User: How can a nanobody grip a protein surface where backbone groups seeking hydrogen bonds lie among greasy and charged side chains? My target is a DUF2283 domain-containing protein from Nitrososphaerota.

Target: MSDDVTSDDSVLVETEDFESWYDGEVVGIEFLADGVTKVINKEDFRDFCKFVSQTENEFIQAEDEDDGEED

Starting nanobody: QVQLVESGGGMVQPGGSLRLSCAASGFTFKDFYMSWVRRAPGKGPEWVSDIDPGGDNIWYADSVKGRFTISRDNAKNTLYLQMNSLKPEDTALYYCARLESDGFWTTVHWGQGTQVTVSS

Predicted complex (target, then binder):
Amino acid sequence: MSDDVTSDDSVLVETEDFESWYDGEVVGIEFLADGVTKVINKEDFRDFCKFVSQTENEFIQAEDEDDGEED
Amino acid sequence: QVQLVESGGGMVQPGGSLRLSCAASGFTFKDFYMSWVRRAPGKGPEWVSDIDPGGDNIWYADSVKGRFTISRDNAKNTLYLQMNSLKPEDTALYYCARLESDGFWTTVHWGQGTQVTVSS
């Protein structure tokens, strides 16, 4: 019996508001309240994740600078 | 508001046939790529077939090619899937889906699905 039959669950992460899945080629992000899914190929998803991480880092830096400088 | 309502599912024996329908409303149906997508228990979605707005360009997954036929009637805002030579592995919840791509993301609007069960 193949391991793929019993454990091959494509769902990656599930929260109250979102579910993500991966089918080997694309990543899907389901917006559970809306019945809408955003789908993206895996290469572009990796690029998007890098962008999000960079955005978070810049946001943290901006908060530190505003707290010290702008008033 | 986008609405997609699937129907025509049921229980059949292996080798049987079913015809699924999807009634679309709330958008200009004739302008959109449409798909049938299925989810087997415990699995993510599997794209079964796609059809372009005009009905001229059609794609099938290898697992269904030669057995399933997608079609659309733009005058009735209805998408169809004729399923022949059904197998137990075709058992799934079948969704009608509207696709819209902006080049980076594809937005998928789903119906509630119609259950197809193939068992002896």

Reply: It has to satisfy the polar groups it buries while fitting the side chains around them. Every structure and binding outcome here is a computer prediction, not a measurement. Numbering is sequential along each chain, with no antibody scheme.

The binder's CDR3 loop lies along a target strand, with T106 and V108 hydrogen bonding backbone to backbone with target V39 and T37. Binder F104 and W105 rest against target I40 and F48. Each trial changes the best binder so far, called the reference.

User: What do F104V and V108I do?

Reply: The design is predicted to bind better and becomes the reference. V104 keeps the phenylalanine's contacts with target I40 and D44 but loses F48. I108 retains the backbone bond to target T37 and now packs against it, plausibly through its extra carbon. The binder shifts, and its R39 loses a salt bridge to target E19. Neither change can be credited alone.

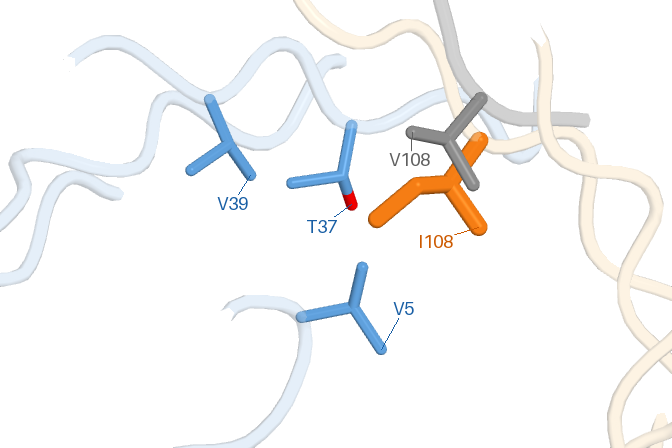
V108I is shown with the old side chain gray, the new one orange, and target V5, T37 and V39 blue. In every panel, a dashed line is a polar contact in that particular model; a bond that most other predictions lack is treated as absent in the text.

User: What about V104Y with I108Q?

Reply: This trial ranks far worse, so the reference stays. No reliable placement emerges for the binder. Tyrosine may be awkward where valine meets target I40 and D44, and glutamine brings a polar amide where isoleucine touches target T37, but both explanations are guesses.

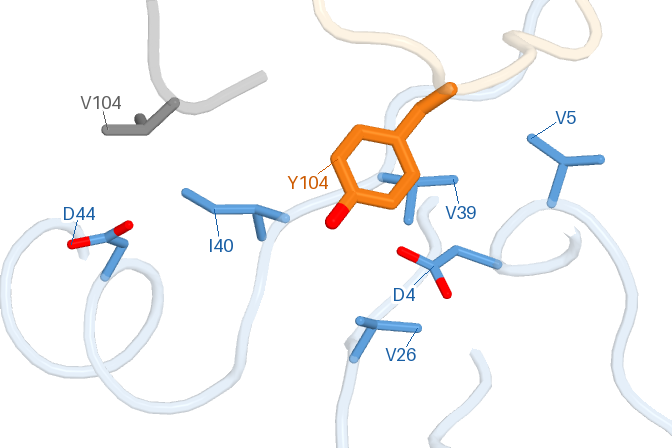
V104Y is overlaid on the earlier pose near target I40 and D44.

User: And K30S with T106E?

Reply: Predicted affinity rises, and both changes carry forward. Position 30, in CDR1, has no lasting target contact either way. E106 makes the same backbone bond to target V39 as threonine, a bond that needs no particular side chain. The contacts do not explain the gain.

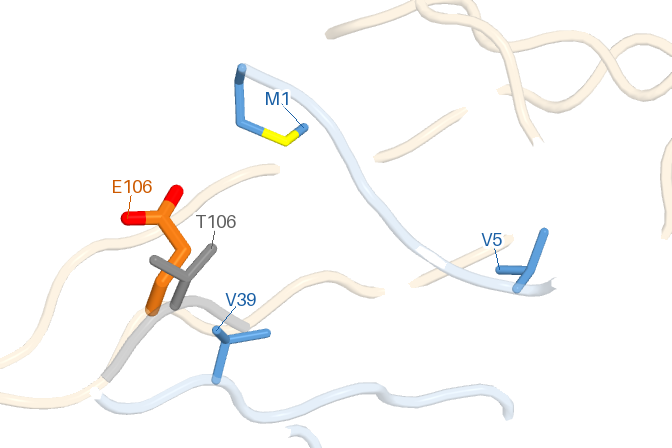
T106E is shown beside target M1, V5 and V39.

User: How do L99S and I108L fare?

Reply: They make a much poorer predicted binder and are dropped. Position 99, in CDR3, has no steady target contact before or after. L108 keeps the backbone bond and adds packing on target T37 and V39, while binder R39 gains salt bridges to target E19 and E30. However, binder W105 loses target I29. Added contacts need not mean a better fit.

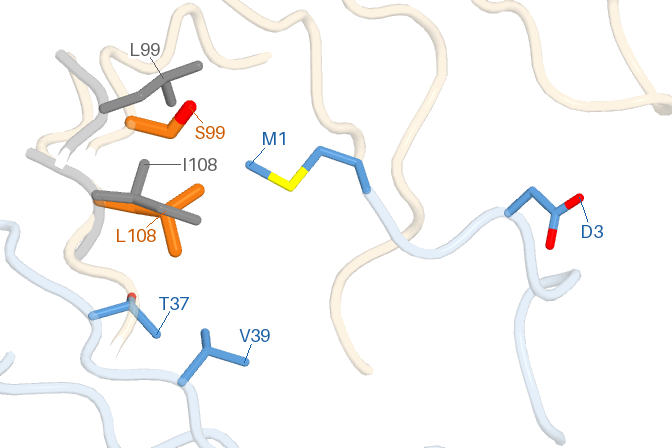
I108L and L99S appear with target M1, D3, T37 and V39.

User: What happens with E106M and I108T?

Reply: Predicted affinity falls sharply, leaving the reference in place. Both backbone bonds, to target V39 and T37, survive, though the binder moves. Threonine branches like isoleucine but is smaller and more polar, which may suit position 108 poorly. The methionine could also contribute.

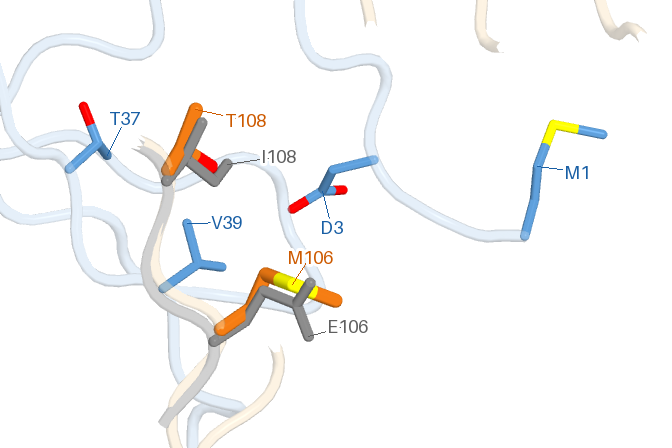
I108T and E106M appear with target M1, D3, T37 and V39.

User: And V104L with E106S?

Reply: The pair ranks far worse and is discarded. L104 still touches target D44 but loses I40 as the pose shifts, while S106 keeps the backbone bond to target V39. Leucine branches farther from the backbone than valine, so it may fit less snugly despite being just as greasy.

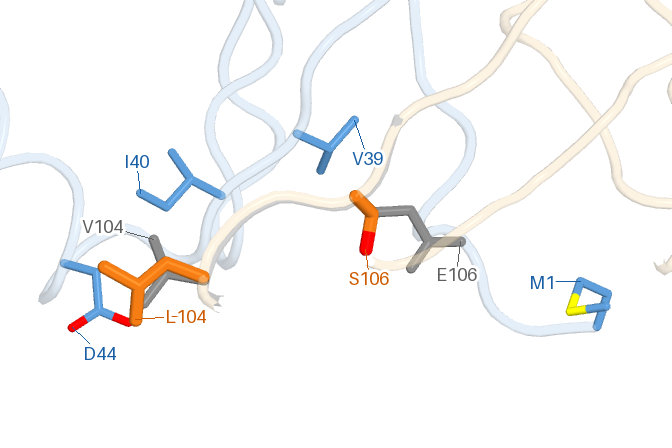
V104L and E106S are shown near target V39, I40 and D44.

User: What do N57D and E106F give?

Reply: A better predicted binder, which becomes the reference. Position 57, in CDR2, makes no steady target contact in either form, and F106 preserves the backbone bond to target V39. Phenylalanine favors an extended strand more than glutamate does, which might help, but the contacts reveal no cause.

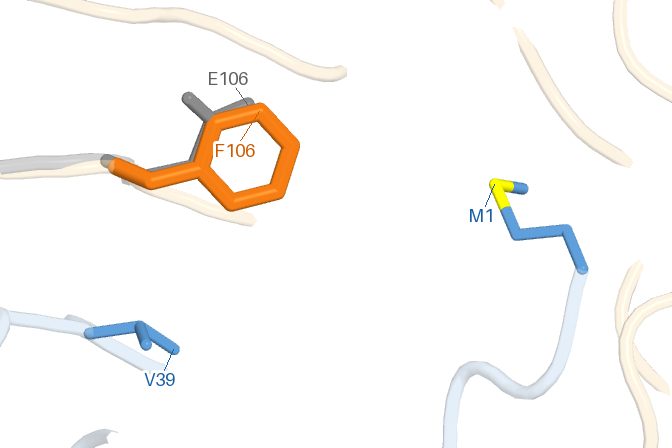
E106F is shown beside target M1 and V39.

User: How about W59A and I108H?

Reply: They are predicted to weaken binding greatly, and neither is kept. In this reference, I108 packs against target V5 and T37, while W59 in CDR2 has no stable target contact. The variant has no dependable pose. Histidine's flat, polar ring may replace isoleucine badly, or losing tryptophan may disturb the nanobody itself.

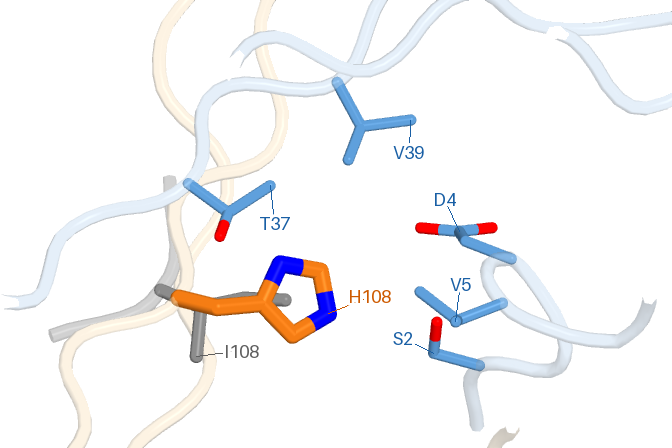
I108H appears among target V5, T37 and V39.

User: What about T107Y with I108S?

Reply: The design ranks far worse and is set aside. Reference T107 both hydrogen bonds to and leans against target K38. Tyrosine is much bulkier, while serine at 108 removes most of the carbon that meets target V5 and T37. Either could matter, but the variant's placement is too uncertain to tell.

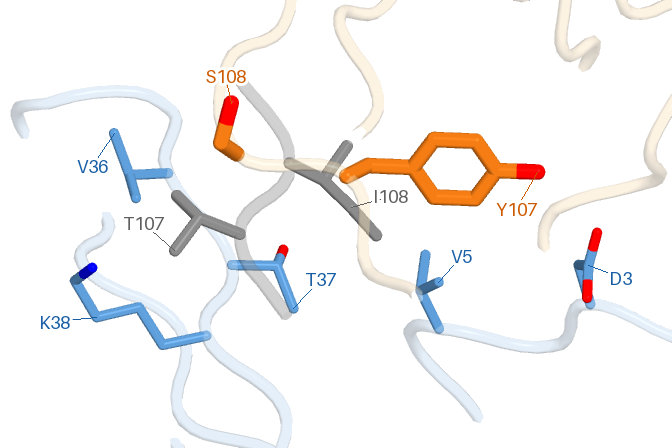
T107Y and I108S are overlaid on the earlier pose near target V5, T37 and K38.

User: And S101P with I108V?

Reply: This variant is predicted to bind much worse, so the reference holds. V108 keeps its bond and packing with target T37 but no longer reaches target V5. The binder shifts, and its W110 loses packing on target G35 and V36. Position 101 has no steady target contact either way, though proline could reshape CDR3.

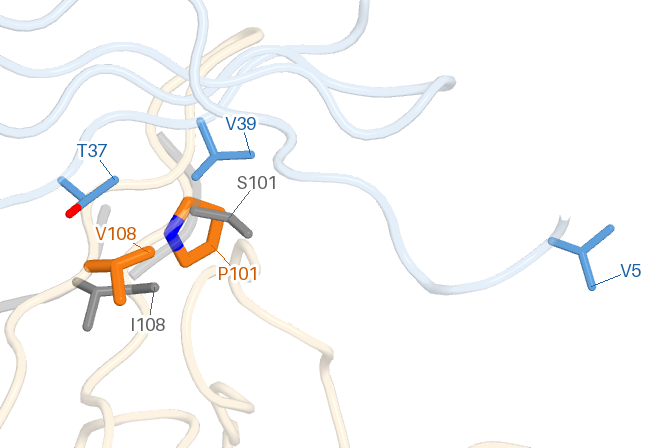
I108V and S101P appear with target V5, T37 and V39.

User: What comes of T107D and I108V?

Reply: Predicted affinity drops steeply, and both are rejected. With no trustworthy pose, the new contacts are unknown. Aspartate might seem a natural partner for target K38, but it lacks threonine's methyl group and favors strands less. Shortening 108 may again cost the contact with target V5.

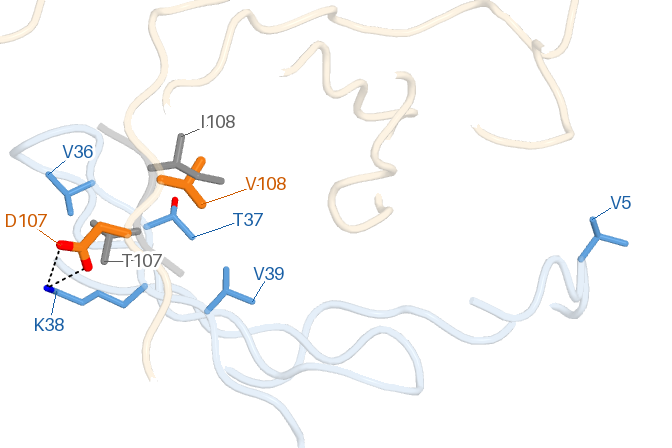
I108V and T107D are shown near target V5, T37 and K38.

User: How do T107S and H109F do?

Reply: They rank far worse and are not retained. S107 still hydrogen bonds to target K38 but stops packing against it. F109 touches target V36 as histidine does. The pose moves, and binder I108 loses its packing on target T37. Threonine's methyl may help seat the loop, though this trial cannot separate the changes.

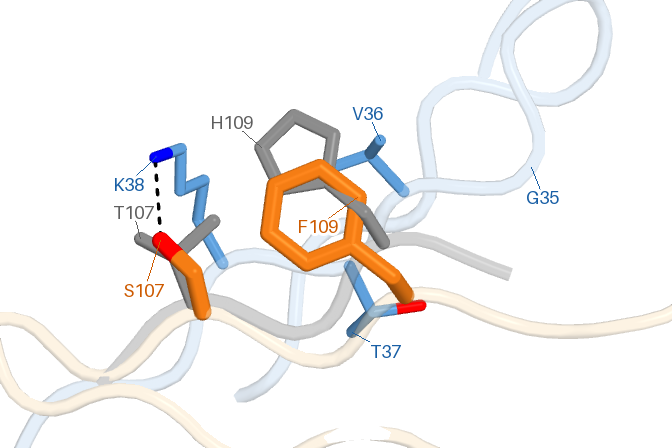
T107S and H109F appear beside target V36, T37 and K38.

User: And F106A with T107S?

Reply: The result is a far poorer predicted binder, and the reference stands. A106 keeps the backbone bond to target V39, and here S107 keeps both its bond and packing with target K38. Lost lysine packing therefore cannot explain both serine trials. Binder W110 stops packing against target G35 and V36, suggesting an effect farther along the strand.

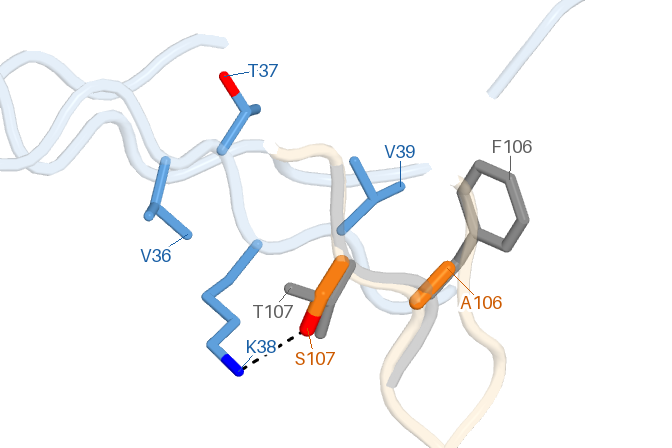
T107S and F106A appear beside target T37, K38 and V39.

User: What about D50L and I108L?

Reply: Binding is predicted to weaken greatly, so both are dropped. D50, in CDR2, only grazes target M1, and L50 has no steady contact. L108 keeps the backbone bond but loses packing on target V5 and T37, although binder W110 gains packing on the latter. Leucine at 108 adds contacts in its earlier trial and loses them here, so contacts alone do not explain both results.

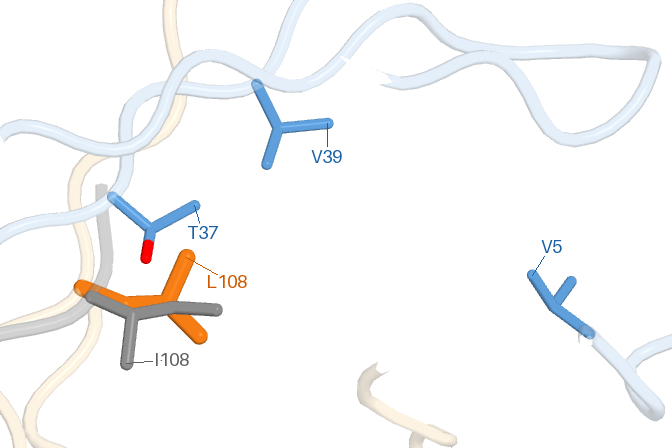
I108L is shown with target V5, T37 and V39.

User: What do W59L and T107Q do?

Reply: Predicted affinity falls a long way, and the reference is unchanged. Position 59 still has no steady target contact. Q107 keeps a hydrogen bond to target K38 but packs against target V36 instead. That bond alone seems insufficient, although replacing W59 may carry its own cost.

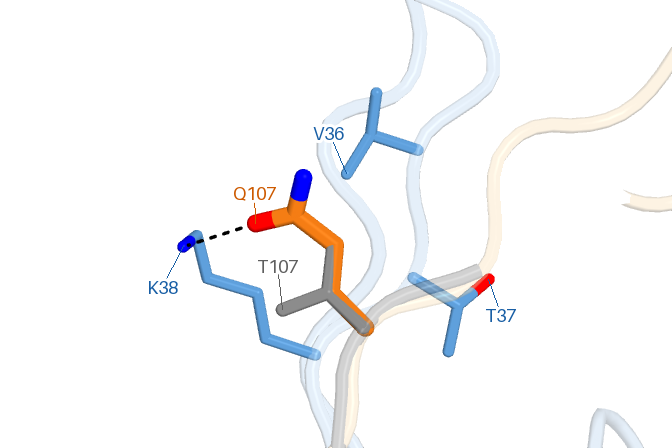
T107Q is shown with target V36, T37 and K38.

User: And W105Y with F106Y?

Reply: This trial ranks far worse, and neither change is adopted. Reference W105 spans target I29, K38, V39, I40 and F48, while F106 bonds to the backbone of target V39. The variant cannot be placed with confidence. Tyrosine's smaller ring may cover that largely hydrophobic patch poorly, though the added hydroxyl at 106 could also matter.

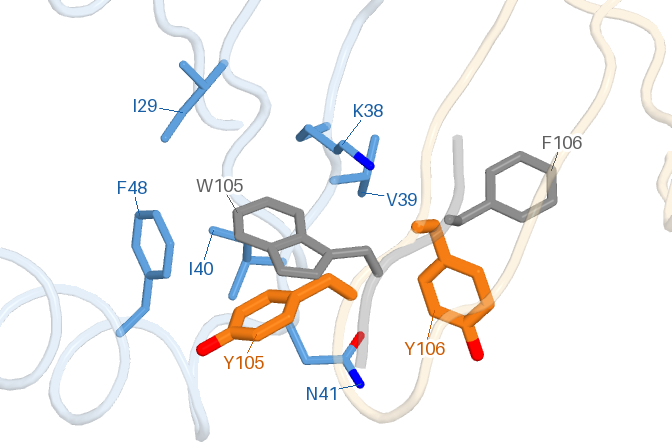
W105Y and F106Y appear among target I29, K38, V39, I40 and F48.

User: Which design ranks best overall?

Reply: The one carrying K30S, N57D, F104V, T106F and V108I. It is predicted to bind far better than the start, with moderate confidence in its interface.

Final nanobody: QVQLVESGGGMVQPGGSLRLSCAASGFTFSDFYMSWVRRAPGKGPEWVSDIDPGGDDIWYADSVKGRFTISRDNAKNTLYLQMNSLKPEDTALYYCARLESDGVWFTIHWGQGTQVTVSS

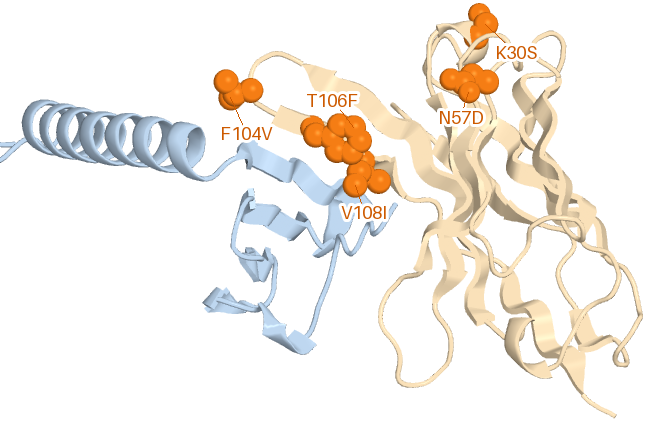
The final complex shows the target in pale blue, the binder in pale orange, and side chains that differ from the start as orange spheres.

User: So what does this target want from a binder?

Reply: The predictions favor strand pairing, with the backbones of binder 106, 108 and 110 bonded to target V39, T37 and G35. Along it, they favor compact valine at 104 against target I40 and D44, broad tryptophan at 105 over the hydrophobic patch, threonine at 107 against target K38, and isoleucine at 108 against target V5 and T37. Position 106 keeps its backbone bond with varied side chains, and the best design has phenylalanine. In the binder's framework, W110 covers target G35 and V36, while W47 meets target D3 and V5.

The predictions argue against leucine or tyrosine at 104, a smaller ring at 105, and replacing T107 or I108, even with close relatives. Because every trial pairs two changes, these preferences remain inferences, best supported at 107 and 108.